Student: The target is an ImmA/IrrE family metallo-endopeptidase from Lentilactobacillus hilgardii, or possibly one domain of it.

Target sequence: MNVLEDLERKYPELHFEICHLPCQLKGLTDGNYIYLSDTLDPKTLLQTAYEEVEHALLTAGDILDTKDIGNKKQEVKARDRGHQKLITLDGLIYCANHWFSADETADHFGVTVEYLYQALGIWRQKKGLEFNWDSYHFDLSQSYDIKIKRYD

Starting 71-residue minibinder: MIKAIEDKQGIIVYVDENNNLVGGFDPKKKIGVLMLPGREKVINVESEEEMEELLRFVLRAKREYRKKLAQ

Predicted structure:
């Protein structure tokens, strides 16, 4: 299965190419063109693709936000948005409802466990240690333990 | 065509045929900067040869895209 199929459907205006990239680059976004290294395993390819898509959206979308953001903040924003769009709150609910371990959760999303934990850290920064979303209570206060319970 | 210009600090600046800045390379720090639409990308680069390879890749990719639009 092509790991980029969902991204290609969601963003038909973006052009993806898997090819040799110089300088050991994993990915490179130039306007609407996203180049991804042909040396990446499927998990790294998916993770990199989601980040590179965010670079394309930032430069093509909200010009006011882009103009006010320096290059380092743009990189962090693209990284954070890529993590959140790949590791969705709906997907975390699905995994919790199926009693998945951390390893099983990471496999469900097609990512490494390390990437999953990074995404949880980003959700903590954006939403807090505990929060309610879509009739579920999220407790992300423990670094290695994802607790999601229906509260209604 | 990419033209390389070394400044007094030893930083190499790359411009295109219209003198638009396309990148830079600090050979002491081994840091390259690639000018992209709406941003700059900072890249670890080992040599001028690697930086020039990256710049050639970007320019070739843009030419291939323009050919597809022109049909």
């Amino acid at each position: 299965m092509n790991v980029l199929e969902d991204l290609e459907r969601k963003y038909p205006e973006l052009h993806f190419e898997i090819c040799h990239l110089p300088c050991q680059l994993k990915g490179l976004t130039d306007g609407n063109y996203i180049y991804l290294s042909d040396t990446l395993d499927p998990k790294t390819l998916l993770q990199t693709a989601y980040e590179e898509v965010e670079h394309a959206l930032l430069t093509a979308g909200d010009i006011l936000d882009t103009k006010d953001i320096g290059n380092k903040k743009q990189e962090v924003k693209a990284r954070d948005r890529g993590h959140q769009k790949l590791i969705t709150l709906d997907g975390l609910i699905y995994c919790a409802n199926h009693w998945f371990s951390a390893d099983e959760t990471a496999d469900h999303f097609g990512v490494t466990v390390e990437y999953l934990y990074q995404a949880l850290g980003i959700w903590r920064q954006k939403k807090g240690l505990e929060f309610n979303w879509d009739s579920y209570h999220f407790d992300l206060s423990q670094s290695y333990d994802i607790k999601i319970k229906r509260y209604d | 065509m990419i033209k390389a210009i070394e400044d007094k600090q030893g930083i190499i600046v790359y411009v295109d045929e219209n003198n638009n800045l396309v990148g830079g390379f600090d050979p002491k720090k081994k840091i390259g900067v690639l000018m992209l639409p709406g941003r700059e990308k900072v890249i670890n680069v080992e040599s001028e040869e690697e930086m020039e390879e990256l710049l050639r890749f970007v320019l070739r990719a843009k030419r291939e895209y323009r050919k597809k639009l022109a049909q």

What is the site like?

Tutor: It spans the target's strands and loops from E17 to Y35, plus helical residues such as H55, T59, N71 and E75. All structures and binding outcomes here are predictions from modeled complexes, not measurements. Each candidate is built on and compared with the template, the best design so far.

Student: If L34->A + F57->L were made in the binder, would binding suffer?

Tutor: Yes, it is predicted to. L34 rests on the target's L28, and F57 covers its C19, L21, P22, L28 and Y35. The candidate has no reliable placement; smaller side chains probably underfill this hydrophobic patch.

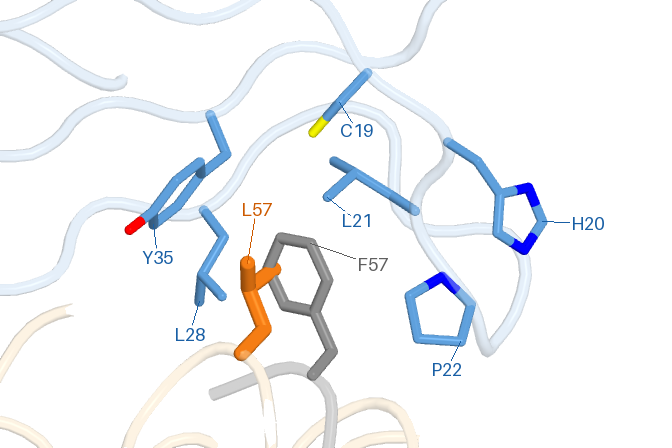
F57->L near the target's C19, L21, P22, L28 and Y35, with the old side chain gray, the new one orange and target residues blue. Dashes in these pictures mark polar contacts in a single prediction; only those that persist from model to model count as bonds in the text.

Student: Can you tell me whether L36->A + V58->I damages the interface?

Tutor: Yes, predicted binding suffers badly. L36 lies against the target's L28 and D30, which V58 only grazes. No dependable pose emerges. Losing leucine's bulk is a plausible cause, though the changes aren't separated.

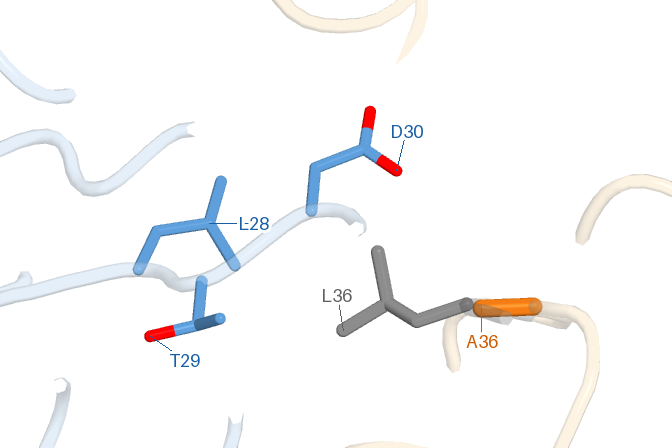
L36->A near the target's L28, T29 and D30, with the candidate overlaid on the earlier pose.

Student: Is A61->R an upgrade or a downgrade?

Tutor: A predicted upgrade, and the new template. Alanine only touches the target's Y35. Arginine keeps that contact and reaches the target's E17, forming a salt bridge that likely explains the gain.

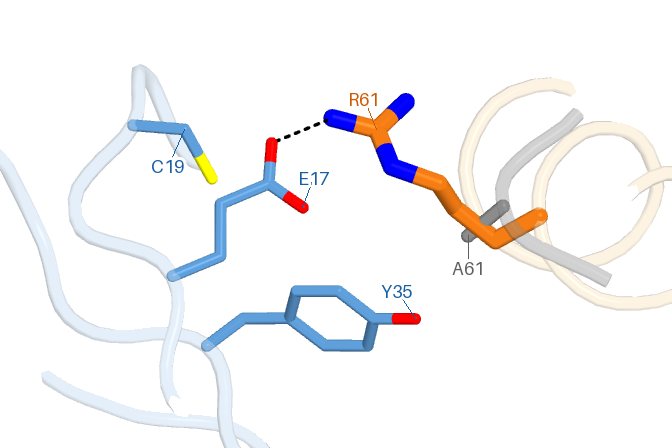
A61->R near the target's E17, C19 and Y35.

Student: Would binding suffer with E53->Q + L54->E?

Tutor: Yes, severely, in the prediction. Both original residues touch the target's P22, and L54 also meets its C23. The binder shifts pose, and neither replacement keeps a stable contact. A charge probably suits this nonpolar loop poorly.

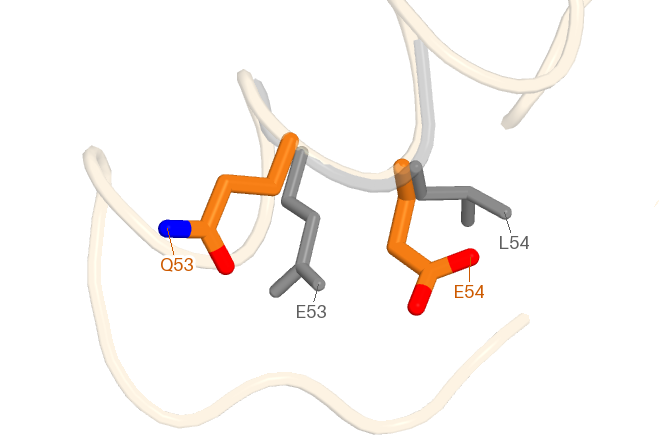
E53->Q + L54->E, with the old binder overlaid on the new pose.

Student: Does R61->K + K62->N damage the interface?

Tutor: No, binding likely holds, and the template stays. Lysine keeps arginine's contacts with the target's E17 and Y35, suggesting either positive side chain serves. N62 gives up K62's salt bridge to the target's D30, with no evident net cost.

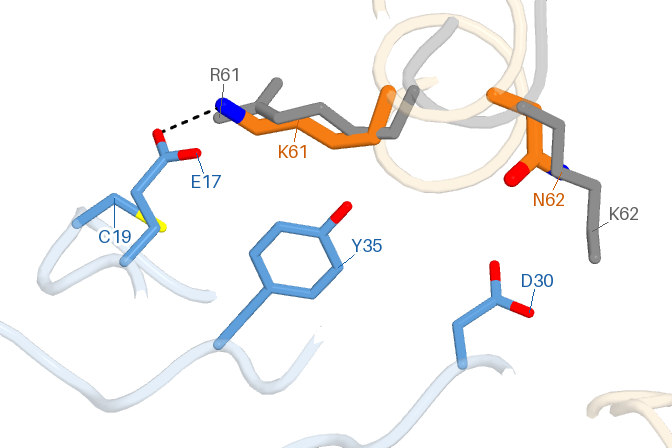
R61->K + K62->N near the target's E17, C19, D30 and Y35.

Student: Is G38->A + K41->E + V58->L a step up or down?

Tutor: A large predicted step down, with no trustworthy pose. In the template, G38's backbone hydrogen-bonds to the target's Q74, K41 leans on its L28, and V58 skims its L28 and D30. A stiffer loop, reversed charge or crowding could each be responsible.

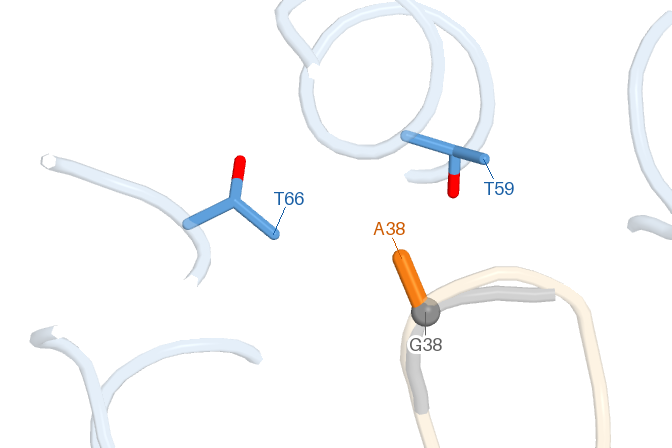
G38->A near the target's T59 and T66.

Student: If L36->I + E50->K + R61->Y were made, would binding suffer?

Tutor: Yes, it is expected to fall sharply, and the placement becomes uncertain. Tyrosine cannot replace R61's salt bridge to the target's E17. The other changes alter residues touching its L28, D30 and C23, so the blame may be shared.

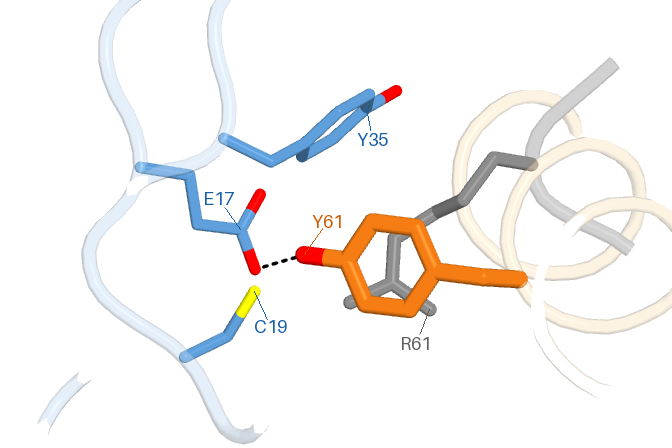
R61->Y near the target's E17, C19 and Y35.

Student: Can you tell me whether E50->A + R61->N + K62->Y harms the interface?

Tutor: Yes, modeled binding suffers greatly, with no convincing pose. The charges pairing with the target's E17 and D30 disappear, as does the glutamate against its C23. Losing them together may be too much, though none is tested alone.

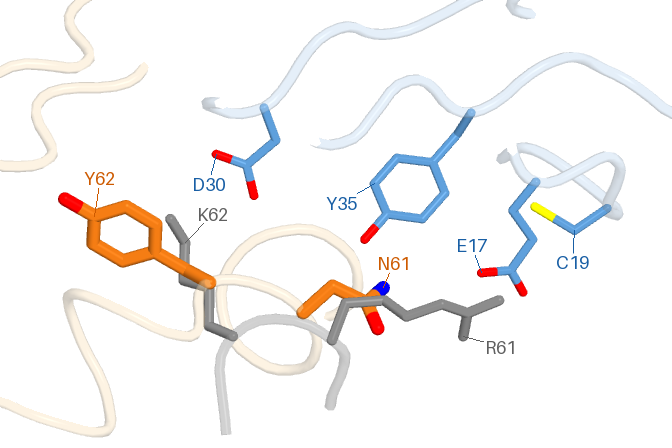
R61->N + K62->Y near the target's E17, C19, D30 and Y35.

Student: Is M51->F + Y65->R an upgrade or a downgrade?

Tutor: A predicted upgrade, so it becomes the template. Like Y65, R65 touches the target's Y33 and hydrogen-bonds to its Y35, but it adds a salt bridge to its D30. F51 brushes the target's C23, where methionine had no lasting contact. Elsewhere, P37 gains the target's G31 and L34 loses its L28. The bridge may drive the gain, but isn't isolated.

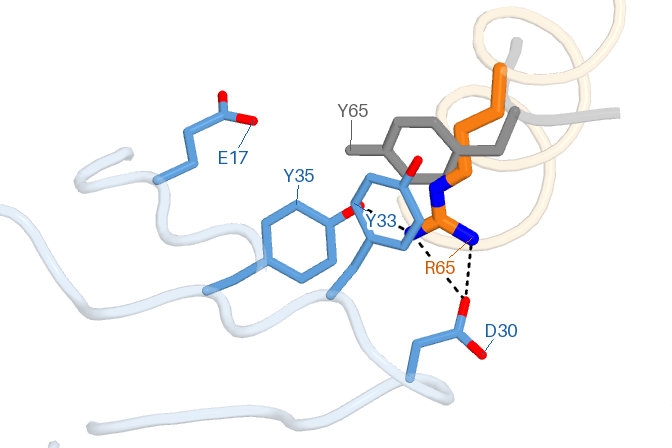
Y65->R near the target's E17, D30, Y33 and Y35.

Student: Would L36->M + P37->I + R39->H make binding suffer?

Tutor: Yes, predicted binding drops steeply. M36 and I37 preserve the old contacts, and I37 adds backbone hydrogen bonds to the target's D30 and T59. But R39 hydrogen-bonds to the target's T29 backbone, lies against its H55 and T59, and pairs with its E75, whereas the shorter histidine merely touches T29. K41 also leaves the target's L25.

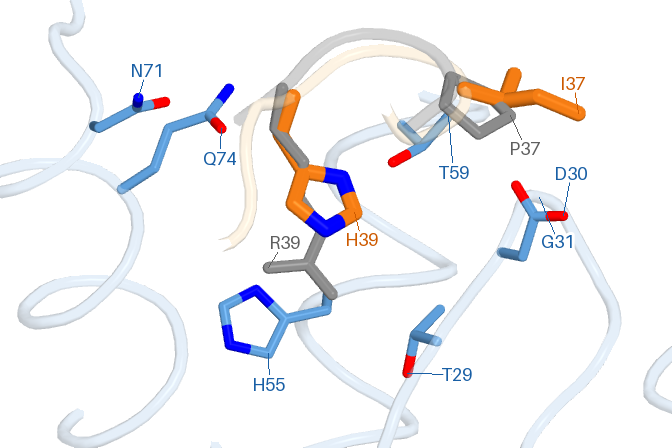
P37->I + R39->H near the target's T29, D30, G31, H55 and T59.

Student: Does R39->Q alone damage the interface?

Tutor: Yes, binding likely suffers. Glutamine keeps the bond to the target's T29 but loses its H55, T59 and E75. A new bond from P37's backbone to the target's T59 doesn't compensate, suggesting arginine's reach and charge matter.

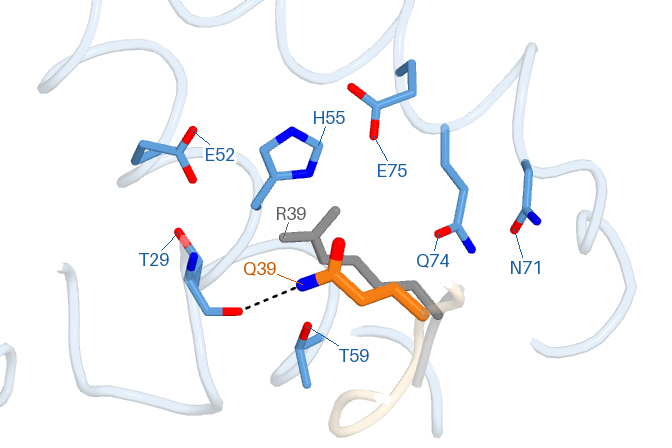
R39->Q near the target's T29, H55, T59 and E75.

Student: Is I5->Y a step up or down?

Tutor: Neither; a predicted sideways move, leaving the template in place. This strand position makes no lasting target contact with either side chain.

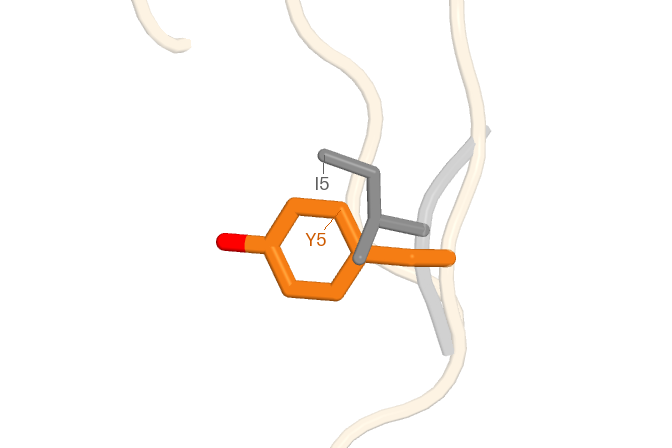
I5->Y in the binder, with no target residue close enough to show.

Student: If F25->Y + V33->K + K62->R were made, would binding suffer?

Tutor: No, it is predicted to improve, and this becomes the template. Binder strand positions 25 and 33 have no stable target contact before or after, and R62 keeps lysine's salt bridge to the target's D30. L34 regains the target's L28, but the contacts don't reveal which change helps.

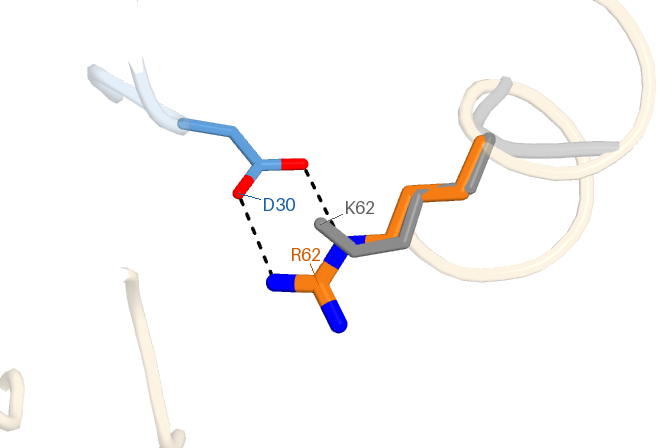
K62->R near the target's D30.

Student: Can you tell me whether L54->M damages the interface?

Tutor: No, binding likely holds, and the template is kept. Methionine covers the target's P22, C23 and L25 as leucine does, while I43 picks up its C23. Either hydrophobic side chain seems to fit.

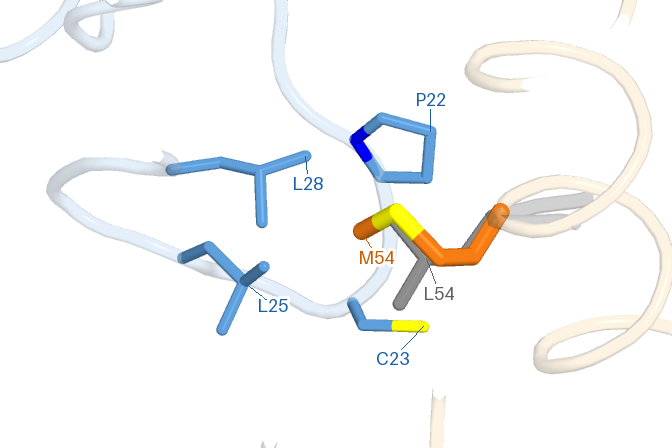
L54->M near the target's P22, C23, L25 and L28.

Student: Is P37->E + G38->S + I43->W an upgrade or a downgrade?

Tutor: A predicted downgrade. Position 37 trades the target's D30 for its T59. S38 hydrogen-bonds to that threonine, which glycine hardly reached, and W43 extends from the target's L25 to its C23. However, R39 loses its bond to the target's T29, and K41 leaves its L25 and L28. Those losses may outweigh the gains.

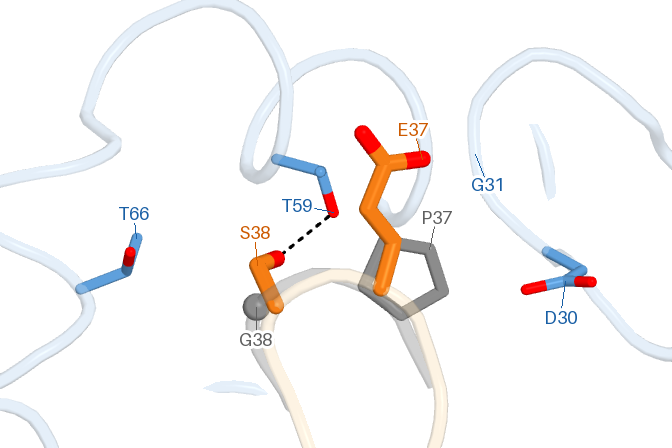
P37->E + G38->S near the target's D30, G31, T59 and T66.

Student: Would binding suffer with E40->T + V58->Y?

Tutor: Yes, according to the prediction. T40 keeps the backbone bond to the target's N71 but loses glutamate's packing there. Y58 presses on the target's D30, which valine only grazed, while L36 and R62 lose their contacts with it. The bulky ring may be displacing them.

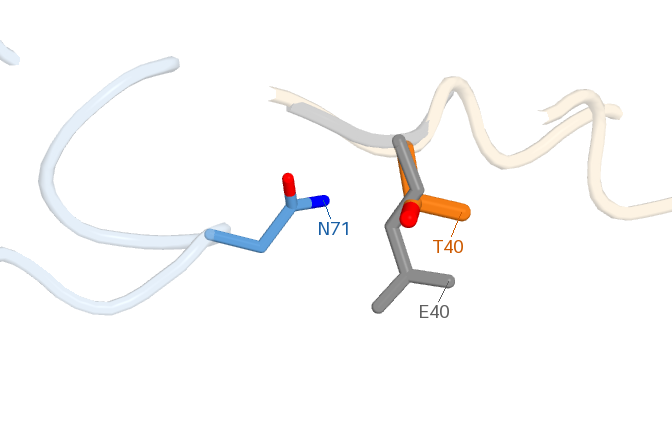
E40->T near the target's N71.

Student: Which design comes out best?

Tutor: The one carrying F25->Y + V33->K + M51->F + A61->R + K62->R + Y65->R. Its predicted binding is far better than the start's, with a confidently modeled interface.

Its sequence: MIKAIEDKQGIIVYVDENNNLVGGYDPKKKIGKLMLPGREKVINVESEEEFEELLRFVLRRRRERRKKLAQ

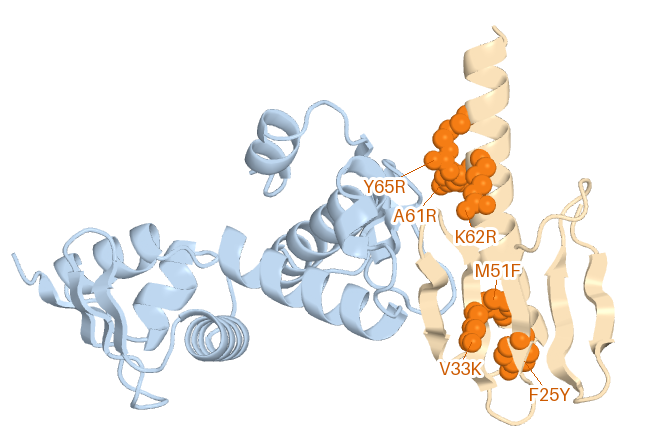
The final complex, with the target pale blue, the binder pale orange and side chains that differ from the start as orange spheres.

Student: What does this target want from a binder?

Tutor: The predictions favor hydrophobic packing bordered by positive charge. On the binder, that means aromatic F57, leucines at 34 and 36 against the target's L28, and leucine or methionine at 54 against its P22 to L25 loop. It also means arginine at 39 for the target's E75 and T29, arginine or lysine at 61 for its E17, and arginines at 62 and 65 for its D30, though the charge at 62 looks dispensable.

The predictions disfavor replacing R39 with a shorter, neutral residue. On evidence from combined changes only, they also disfavor shrinking the hydrophobic residues, putting a charge at 54, enlarging V58, removing the charge at 61 and remodeling the P37 and G38 loop.